# Shaping a nanobody against a YdhG-like protein

The target is a YdhG-like domain-containing protein from Micrococcales.

Target sequence: MVEAKTKPSDVSPDLLIDQAEPSGRREDARVLKEIMDRVTGEEAVVWGPTMIGYGSYRYTYESGHSGEAMILGFAPRKASMSIYGLQTWAPEELLEQLGKTKLGRDCIWVGRFSSLNLEVLEELVRLAWSRRKELQAMFPGDA

Starting nanobody, numbered sequentially rather than by an antibody scheme: QVQLQESGGGLVQAGGSLRLSCAASGNTRYINFMGWYRQAPGKEREFVAAILRSGIKGYADSVKGRFTISRDNAKNTVYLQMNSLKPEDTAVYYCASRLESYWGQGTQVTVSS

Predicted complex (target, then binder):
């Protein structure tokens, strides 16, 4: 469950990426950060210990836990890249065209970016960002 | 490529309850967002509630505290439990998915005073 521990912090996103392993993950993380920086026009912020995110919205789970989550983001992991925020609005056709993915509850897991269609990845990022106000209105959290 | 089918509508007295279901079929692998919308005669379609695969939920202000959305990811089915129904809740209720690109045919809910 994503909860209060996934908060924005002052840690440098670039430092977090520089520490990612293996080197292919670092390389792909830099590509993804460039895409998200350009699409959003915002500064990346580190969330929790390992996530790099853009924008925010409030949420409430069925358990009653609530908090704040990033609208878009990613976490470079040893086994895969975790990408957050794409699934909410993504057309099935674009997700099929992206490349090999595994769909998780909260994210998409992808391998190396050489196996992905980066133009599709960028379009998915644009779609998610363009719908951020609708997301915020639909999921304002509990009062 | 995705088909959505609503069920569970009907006639109910004010203060009563109904439970709507929306079953998704076809190529459902990529469905994350599922939502409920409603349209009363002469009015625009309005958002009611939505749920993500993660379990994150959202509600329109007019239904908070009275309606509960839930989902069964294994069955690709979303539910809307509607309690404390009011005549103002009378509408055709539609299930929708992804950028509102897929819609069901709707189920009528009528709340008598």
């Amino acid at each position: 469950m994503v909860e209060a521990k996934t908060k924005p912090s002052d840690v440098s996103p670039d430092l977090l990426i520089d520490q990612a392993e293996p080197s292919g993950r670092r390389e792909d993380a830099r590509v993804l950060k460039e895409i998200m920086d350009r699409v959003t026009g915002e500064e990346a912020v580190v969330w929790g210990p390992t996530m790099i995110g853009y924008g925010s919205y409030r949420y409430t789970y069925e358990s009653g836990h609530s908090g704040e989550a990033m609208i878009l983001g990613f976490a470079p992991r040893k086994a895969s890249m975790s990408i957050y925020g794409l699934q909410t609005w993504a057309p099935e056709e674009l997700l099929e065209q992206l490349g090999k993915t595994k769909l998780g509850r909260d994210c998409i897991w992808v391998g190396r970016f050489s196996s992905l269609n980066l133009e599709v990845l960028e379009e998915l990022v644009r779609l998610a960002w363009s719908r951020r106000k609708e997301l915020q209105a639909m999921f304002p959290g509990d009062a | 490529q995705v088909q959505l089918q609503e069920s569970g509508g009907g006639l109910v007295q004010a203060g009563g309850s109904l439970r709507l279901s929306c079953a998704a079929s076809g190529n459902t692998r990529y469905i994350n967002f599922m939502g409920w919308y409603r349209q009363a005669p002469g009015k625009e379609r309005e958002f009611v509630a939505a749920i993500l695969r993660s379990g994150i939920k959202g509600y329109a202000d007019s239904v908070k505290g009275r309606f509960t959305i839930s989902r069964d990811n294994a069955k690709n089915t979303v539910y809307l439990q509607m309690n404390s129904l009011k005549p103002e809740d009378t509408a055709v209720y539609y299930c929708a998915s992804r950028l509102e690109s897929y819609w069901g045919q709707g189920t009528q809910v009528t709340v008598s005073s």

All structures and outcomes here are computed predictions, and none has been measured experimentally.

## Design 1

What does F33→H/R98→Y/L99→F/Y102→H do to the starting binder?

Prediction: It ranks lower, and the start remains the running best. In the start, binder F33 rests against target T88, W89 and M138, while CDR3's R98 and L99 meet target P91, E92, W89 and R131. The variant has no reliable placement, so the cause is unclear.

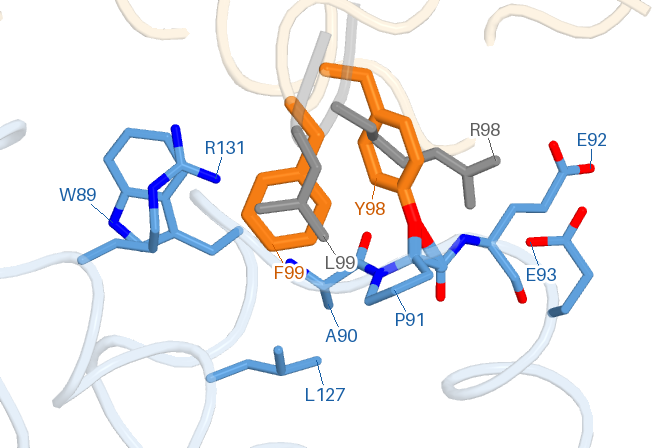
R98→Y/L99→F near target W89, P91, E92 and R131, with old side chains gray, new ones orange and target residues blue. Here and below, any dashes link polar atoms that lie close in one sampled model; the description keeps to bonds found in a majority of the models.

## Design 2

How does S54→N in CDR2 fare?

Prediction: The rank is about unchanged, and the mutation is not kept. Asparagine preserves serine's packing and backbone hydrogen bond with target R105, and its amide reaches target D106. An added hydrogen bond may gain little when it replaces bonds to water.

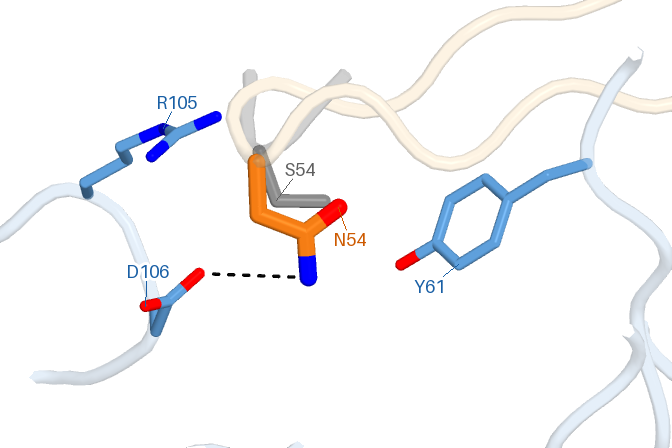
S54→N beside target Y61, R105 and D106.

## Design 3

What about N27→Y in CDR1?

Prediction: The modelled interface holds roughly steady, so N27 stays. Asparagine hydrogen-bonds to target E92 and E96. Tyrosine lies against both but bonds only to E96, apparently an even trade.

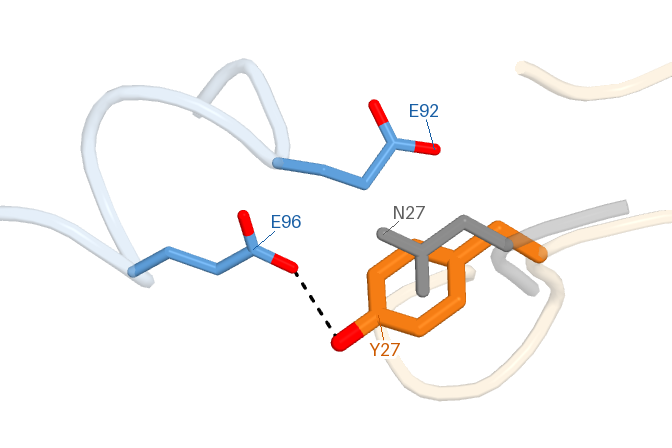
N27→Y beside target E92 and E96.

## Design 4

And N32→Y, further along CDR1?

Prediction: This ranks far higher and becomes the running best. Asparagine touched target Q87, whereas the larger ring spans Q87 and T88. Binder R53 also gains hydrogen bonds to target Q87 and the G104 backbone, and its own backbone bonds to R105. Tyrosine probably both fills space and helps seat CDR2.

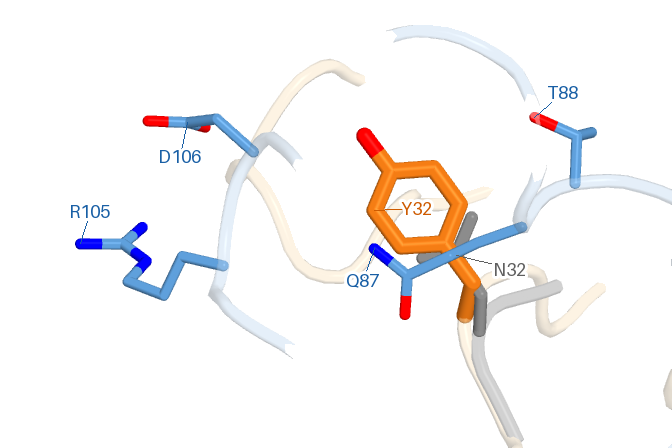
N32→Y among target Q87, T88, R105 and D106.

## Design 5

What happens with S54→N/K57→I/R98→N/E100→T?

Prediction: The modelled interface improves greatly, and all these mutations enter the running best. Binder K57 had only grazed the target. I57 lies along target T60, Y61 and E62 and pairs backbones with T60, which suits isoleucine's preference for extended strands. Binder N98 trades arginine's packing against target A90 and P91 for contact with W89 and a hydrogen bond to the A90 backbone.

Binder N54 reaches target D106, and framework R71 gains a salt bridge to target E62, while T100 gives up glutamate's bridge to target R131. No mutation can take sole credit, though S54→N did little alone.

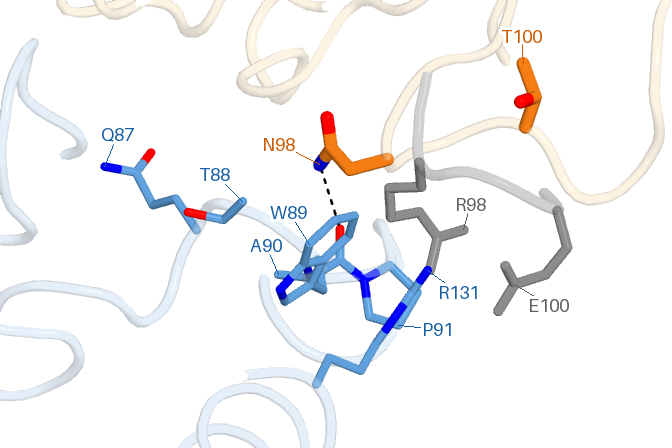
R98→N/E100→T near target W89, A90, P91 and R131.

## Design 6

Where does T28→I/Y32→F/F33→A/S101→V land?

Prediction: Lower than the running best, so it is dropped. Binder F32 touches target Q87 and L103 but leaves T88, and binder R53 loses its bonds to Q87 and G104. A33 gives up most of phenylalanine's contact, V101 reaches target P91, and position 28 stays clear of the target. Since R53's bonds arrived with Y32, the missing hydroxyl is a plausible cause.

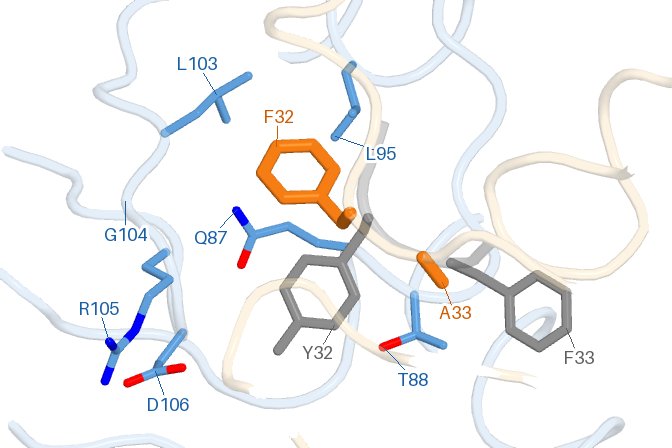
Y32→F/F33→A near target Q87, T88, L103 and G104.

## Design 7

How does G58→Q in CDR2 compare?

Prediction: It ranks far lower and is discarded. Binder G58 only brushes target M138 and F139, and with glutamine no dependable complex emerges. The position may need glycine's small size or backbone freedom.

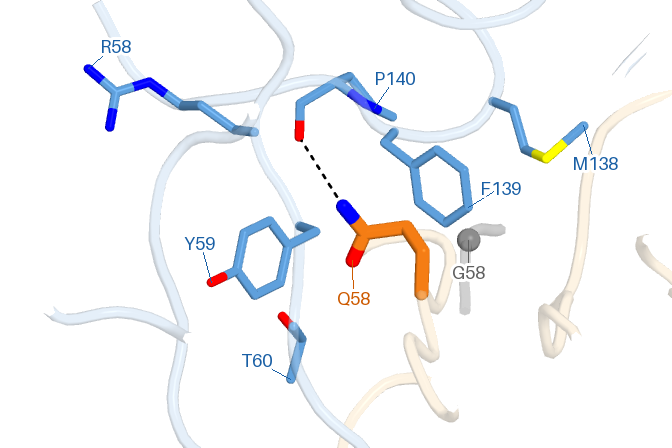
G58→Q near target Y59, M138 and F139.

## Design 8

What follows from F33→S/I56→S/I57→F/G58→M?

Prediction: The modelled interface deteriorates sharply, and the running best stands. Binder I56 had nestled among target Y57, Y59, Y61 and F139, an aromatic patch that serine seems ill suited to fill. But binder F33, I57 and G58 change too, and without a trustworthy placement the effects cannot be separated.

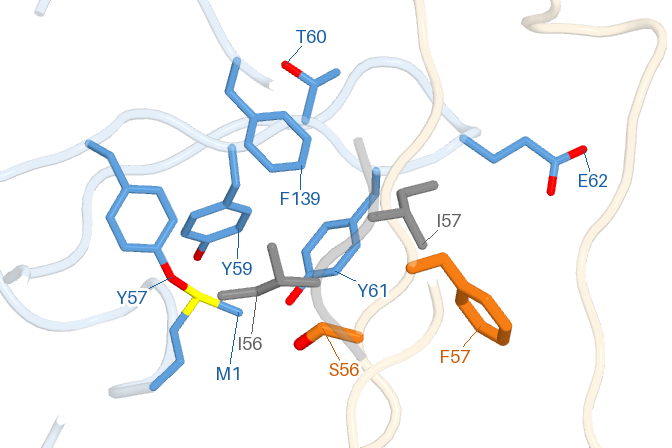
I56→S/I57→F near target Y57, Y59, Y61 and F139.

## Design 9

How does the binder fare with Y30→W/R53→W/I56→V/Y59→N?

Prediction: It ranks far lower, and nothing is kept. Binder Y30 covered target E92, L95, E96 and L103 and hydrogen-bonded to E96, but tryptophan retains only E92. Binder W53 leans on target R105 and D106 without arginine's bonds to Q87 and G104. The shorter V56 loses target Y57, while binder position 59 still only skims target M138. Bigger rings apparently do not replace well-fitted contacts.

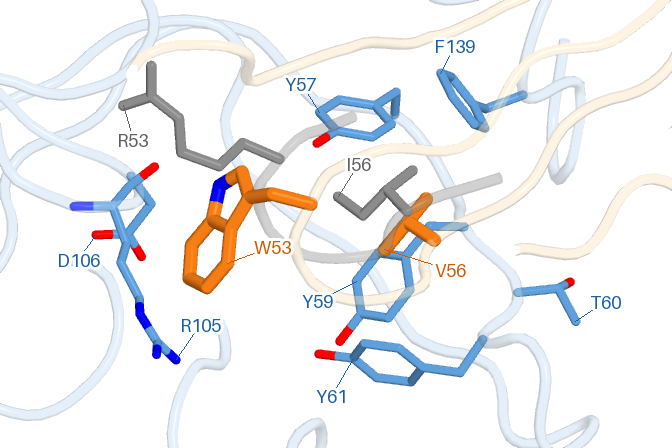
R53→W/I56→V near target Y57, Y59, R105 and D106.

## Design 10

What is the effect of Y32→E/G55→D/Y59→D/L99→M?

Prediction: The design ranks far lower and is set aside, with no credible docked arrangement. Previously, binder Y32 covered target Q87 and T88, G55 paired backbones with target E62, and L99 met target P91 and E92. Losing the ring at 32 or placing an acid near E62 could each hurt.

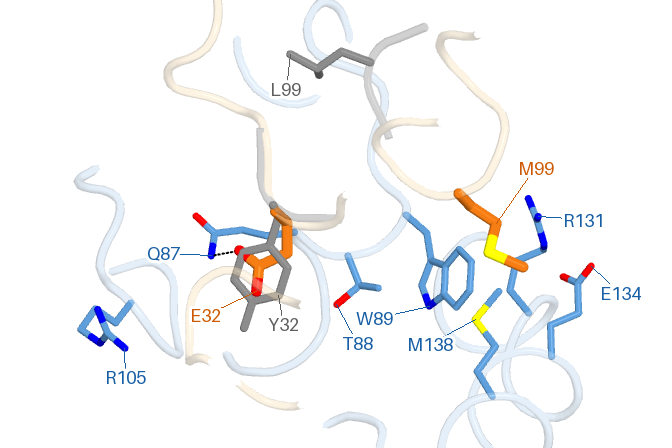
Y32→E/L99→M near target Q87, T88, W89 and M138.

## Design 11

What does G58→F do?

Prediction: The modelled interface deteriorates greatly, so glycine stays. The ring does reach target Y57, Y59, L135 and M138. However, binder I56 loses target F139, I57 loses target Y61, and Y30 loses its bond to target E96. Together with the glutamine result, this suggests that a bulky side chain here disturbs the surrounding fit.

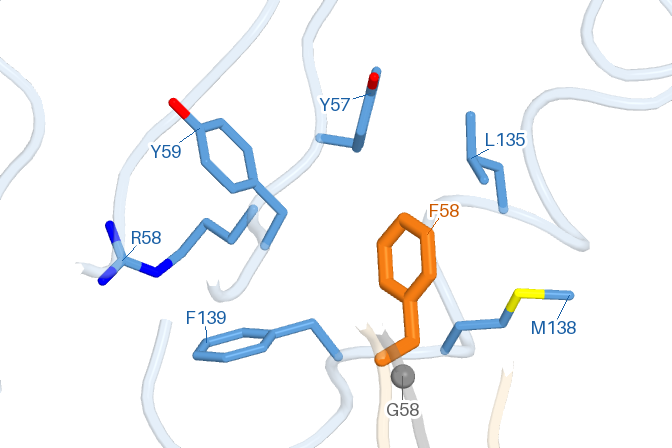
G58→F among target Y57, Y59, L135 and M138.

## Design 12

How does N27→S/F33→A/S101→V/Y102→K rank?

Prediction: Higher, making it the running best. Binder S27 keeps the hydrogen bond to target E92, V101 adds nonpolar contact with target P91, and position 102 still has no lasting contact. A33 gives up target W89 and M138 and hardly reaches T88, perhaps leaving room for CDR3: binder N98 gains T88, L99 gains W89 while leaving E92, and T100 bonds to target R131. Binder Y30 loses its bond to E96.

F33→A/S101→V also appeared in design 6, so the different outcome points to the accompanying mutations, plausibly to whether Y32 is kept.

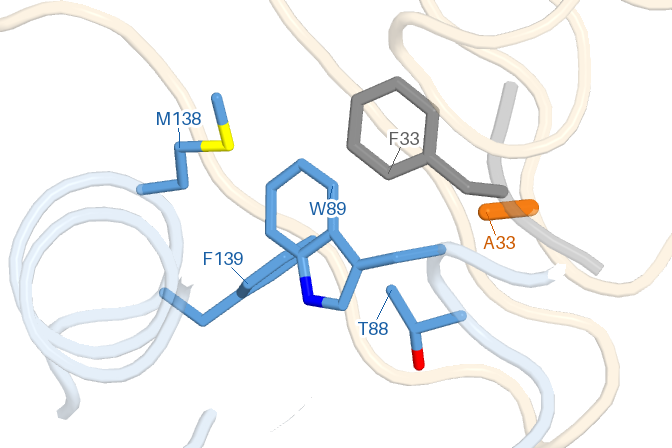
F33→A near target T88, W89, M138 and F139.

## Design 13

What comes of S27→T/Y32→S/L52→Y/T100→D?

Prediction: It ranks far lower and is not carried forward. Binder T27 still bonds to target E92, and D100 forms a salt bridge with target R131. Yet S32, though bonded to the target Q87 backbone, loses tyrosine's contact with T88 and its bond to the R105 backbone. Binder R53 releases Q87, and both binder positions 50 and 52 leave target F139. These losses probably outweigh the charge pairing.

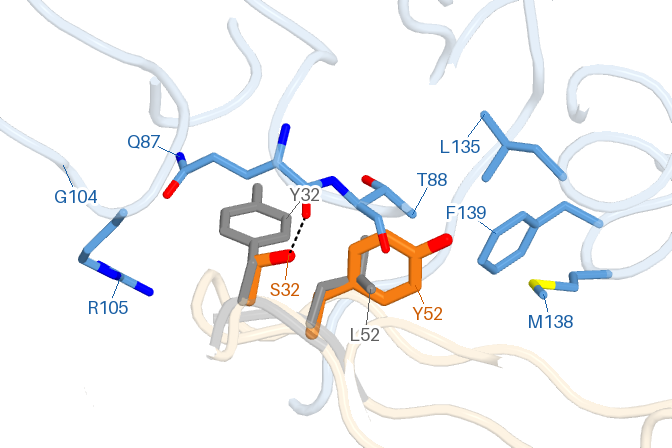
Y32→S/L52→Y near target Q87, T88, R105 and F139.

## Design 14

How does G55→L/I56→T/I57→V/L99→Y compare?

Prediction: The modelled interface deteriorates markedly, leaving the running best in place. Binder positions 55 and 57 keep their backbone pairing with target E62 and T60, but the smaller T56 and V57 both lose target Y61. Binder Y99 exchanges target F139 for M138, and binder R71's salt bridge disappears. Backbone pairing seems insufficient without the surrounding side-chain fit.

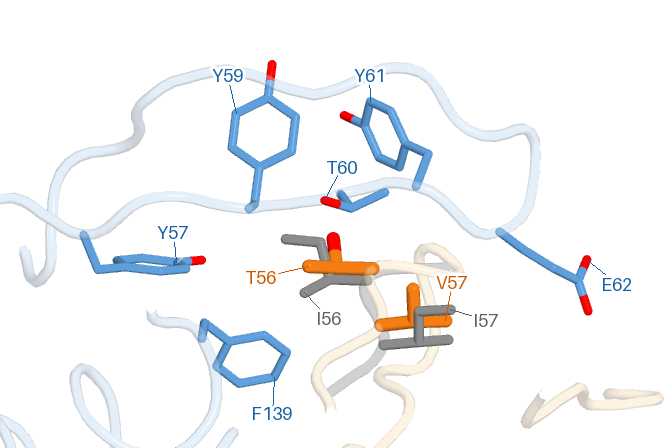
I56→T/I57→V near target Y59, T60, Y61 and E62.

## Design 15

What happens with S27→Y/A50→S/L52→G/T100→I?

Prediction: This ranks far lower and is dropped, with no convincing placement. Binder A50 and L52 had both touched target F139, S27 bonded to target E92, and T100 to target R131. Tyrosine at 27 was tolerated earlier, so stripping nonpolar contact from F139 or removing threonine's hydroxyl is the likelier cause.

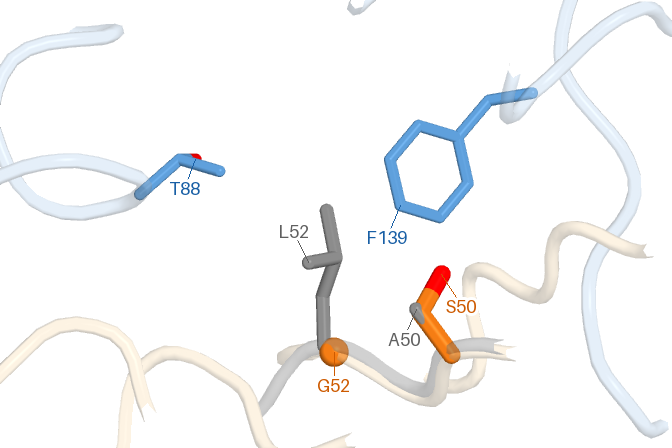
A50→S/L52→G near target T88 and F139, with the variant overlaid on the earlier design's pose.

## Design 16

How does Y30→P/A50→G/G55→S/N98→Y fare?

Prediction: The rank is far lower, and the running best stands. The mutations remove binder Y30's ring from target L95 and L103, A50's methyl from target F139, and N98's amide from the target A90 backbone, and they alter backbone-paired G55. The complex is too uncertain to show which matters most.

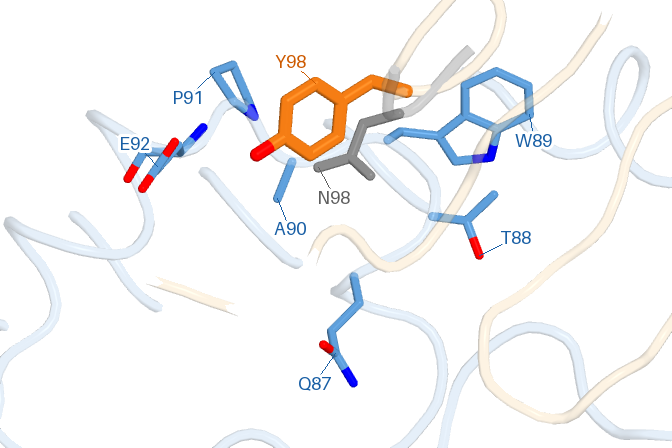
N98→Y near target T88, W89, A90 and P91.

## What this target wants

The overall best is design 12, whose modelled interface is confident and ranks far higher than the start's. It carries N27→S/N32→Y/F33→A/S54→N/K57→I/R98→N/E100→T/S101→V/Y102→K.

Final sequence: QVQLQESGGGLVQAGGSLRLSCAASGSTRYIYAMGWYRQAPGKEREFVAAILRNGIIGYADSVKGRFTISRDNAKNTVYLQMNSLKPEDTAVYYCASNLTVKWGQGTQVTVSS

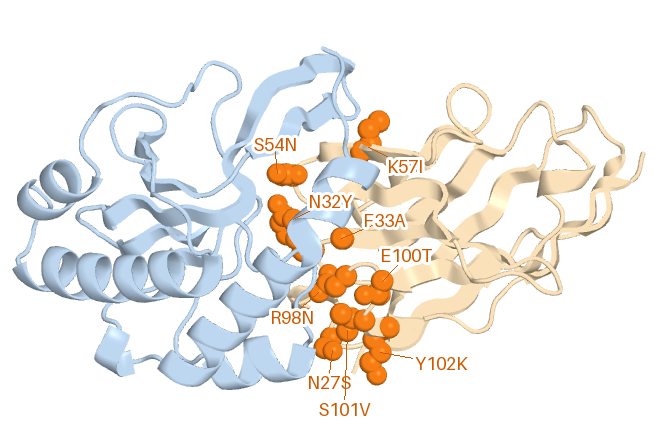
The whole final complex, with the target pale blue, the binder pale orange and side chains that differ from the start as orange spheres.

In CDR1, the predictions favor tyrosine at binder position 32, against target Q87 and T88, the only mutation to rank higher on its own. They also favor keeping Y30 across target E92, L95, E96 and L103. Position 27 appears tolerant of different hydrogen-bonding side chains, and alanine can serve at 33.

In CDR2, they favor R53 bonding to target Q87 and G104, and nonpolar A50, L52, I56 and I57 against the aromatic patch of target Y59, Y61 and F139. Binder G55 and I57 pair backbones with target E62 and T60, alongside framework R71's salt bridge to E62.

In CDR3, they favor compact side chains: N98 for the target A90 backbone, L99 for W89 and F139, T100 for R131, and V101 for P91.

The clearest thing to avoid is a bulky replacement for binder G58. Designs that replace Y32, shrink I56 or put aromatic rings at 98 or 99 also rank lower, though those mutations always came with others. An extra hydrogen bond or salt bridge does not by itself promise stronger predicted binding.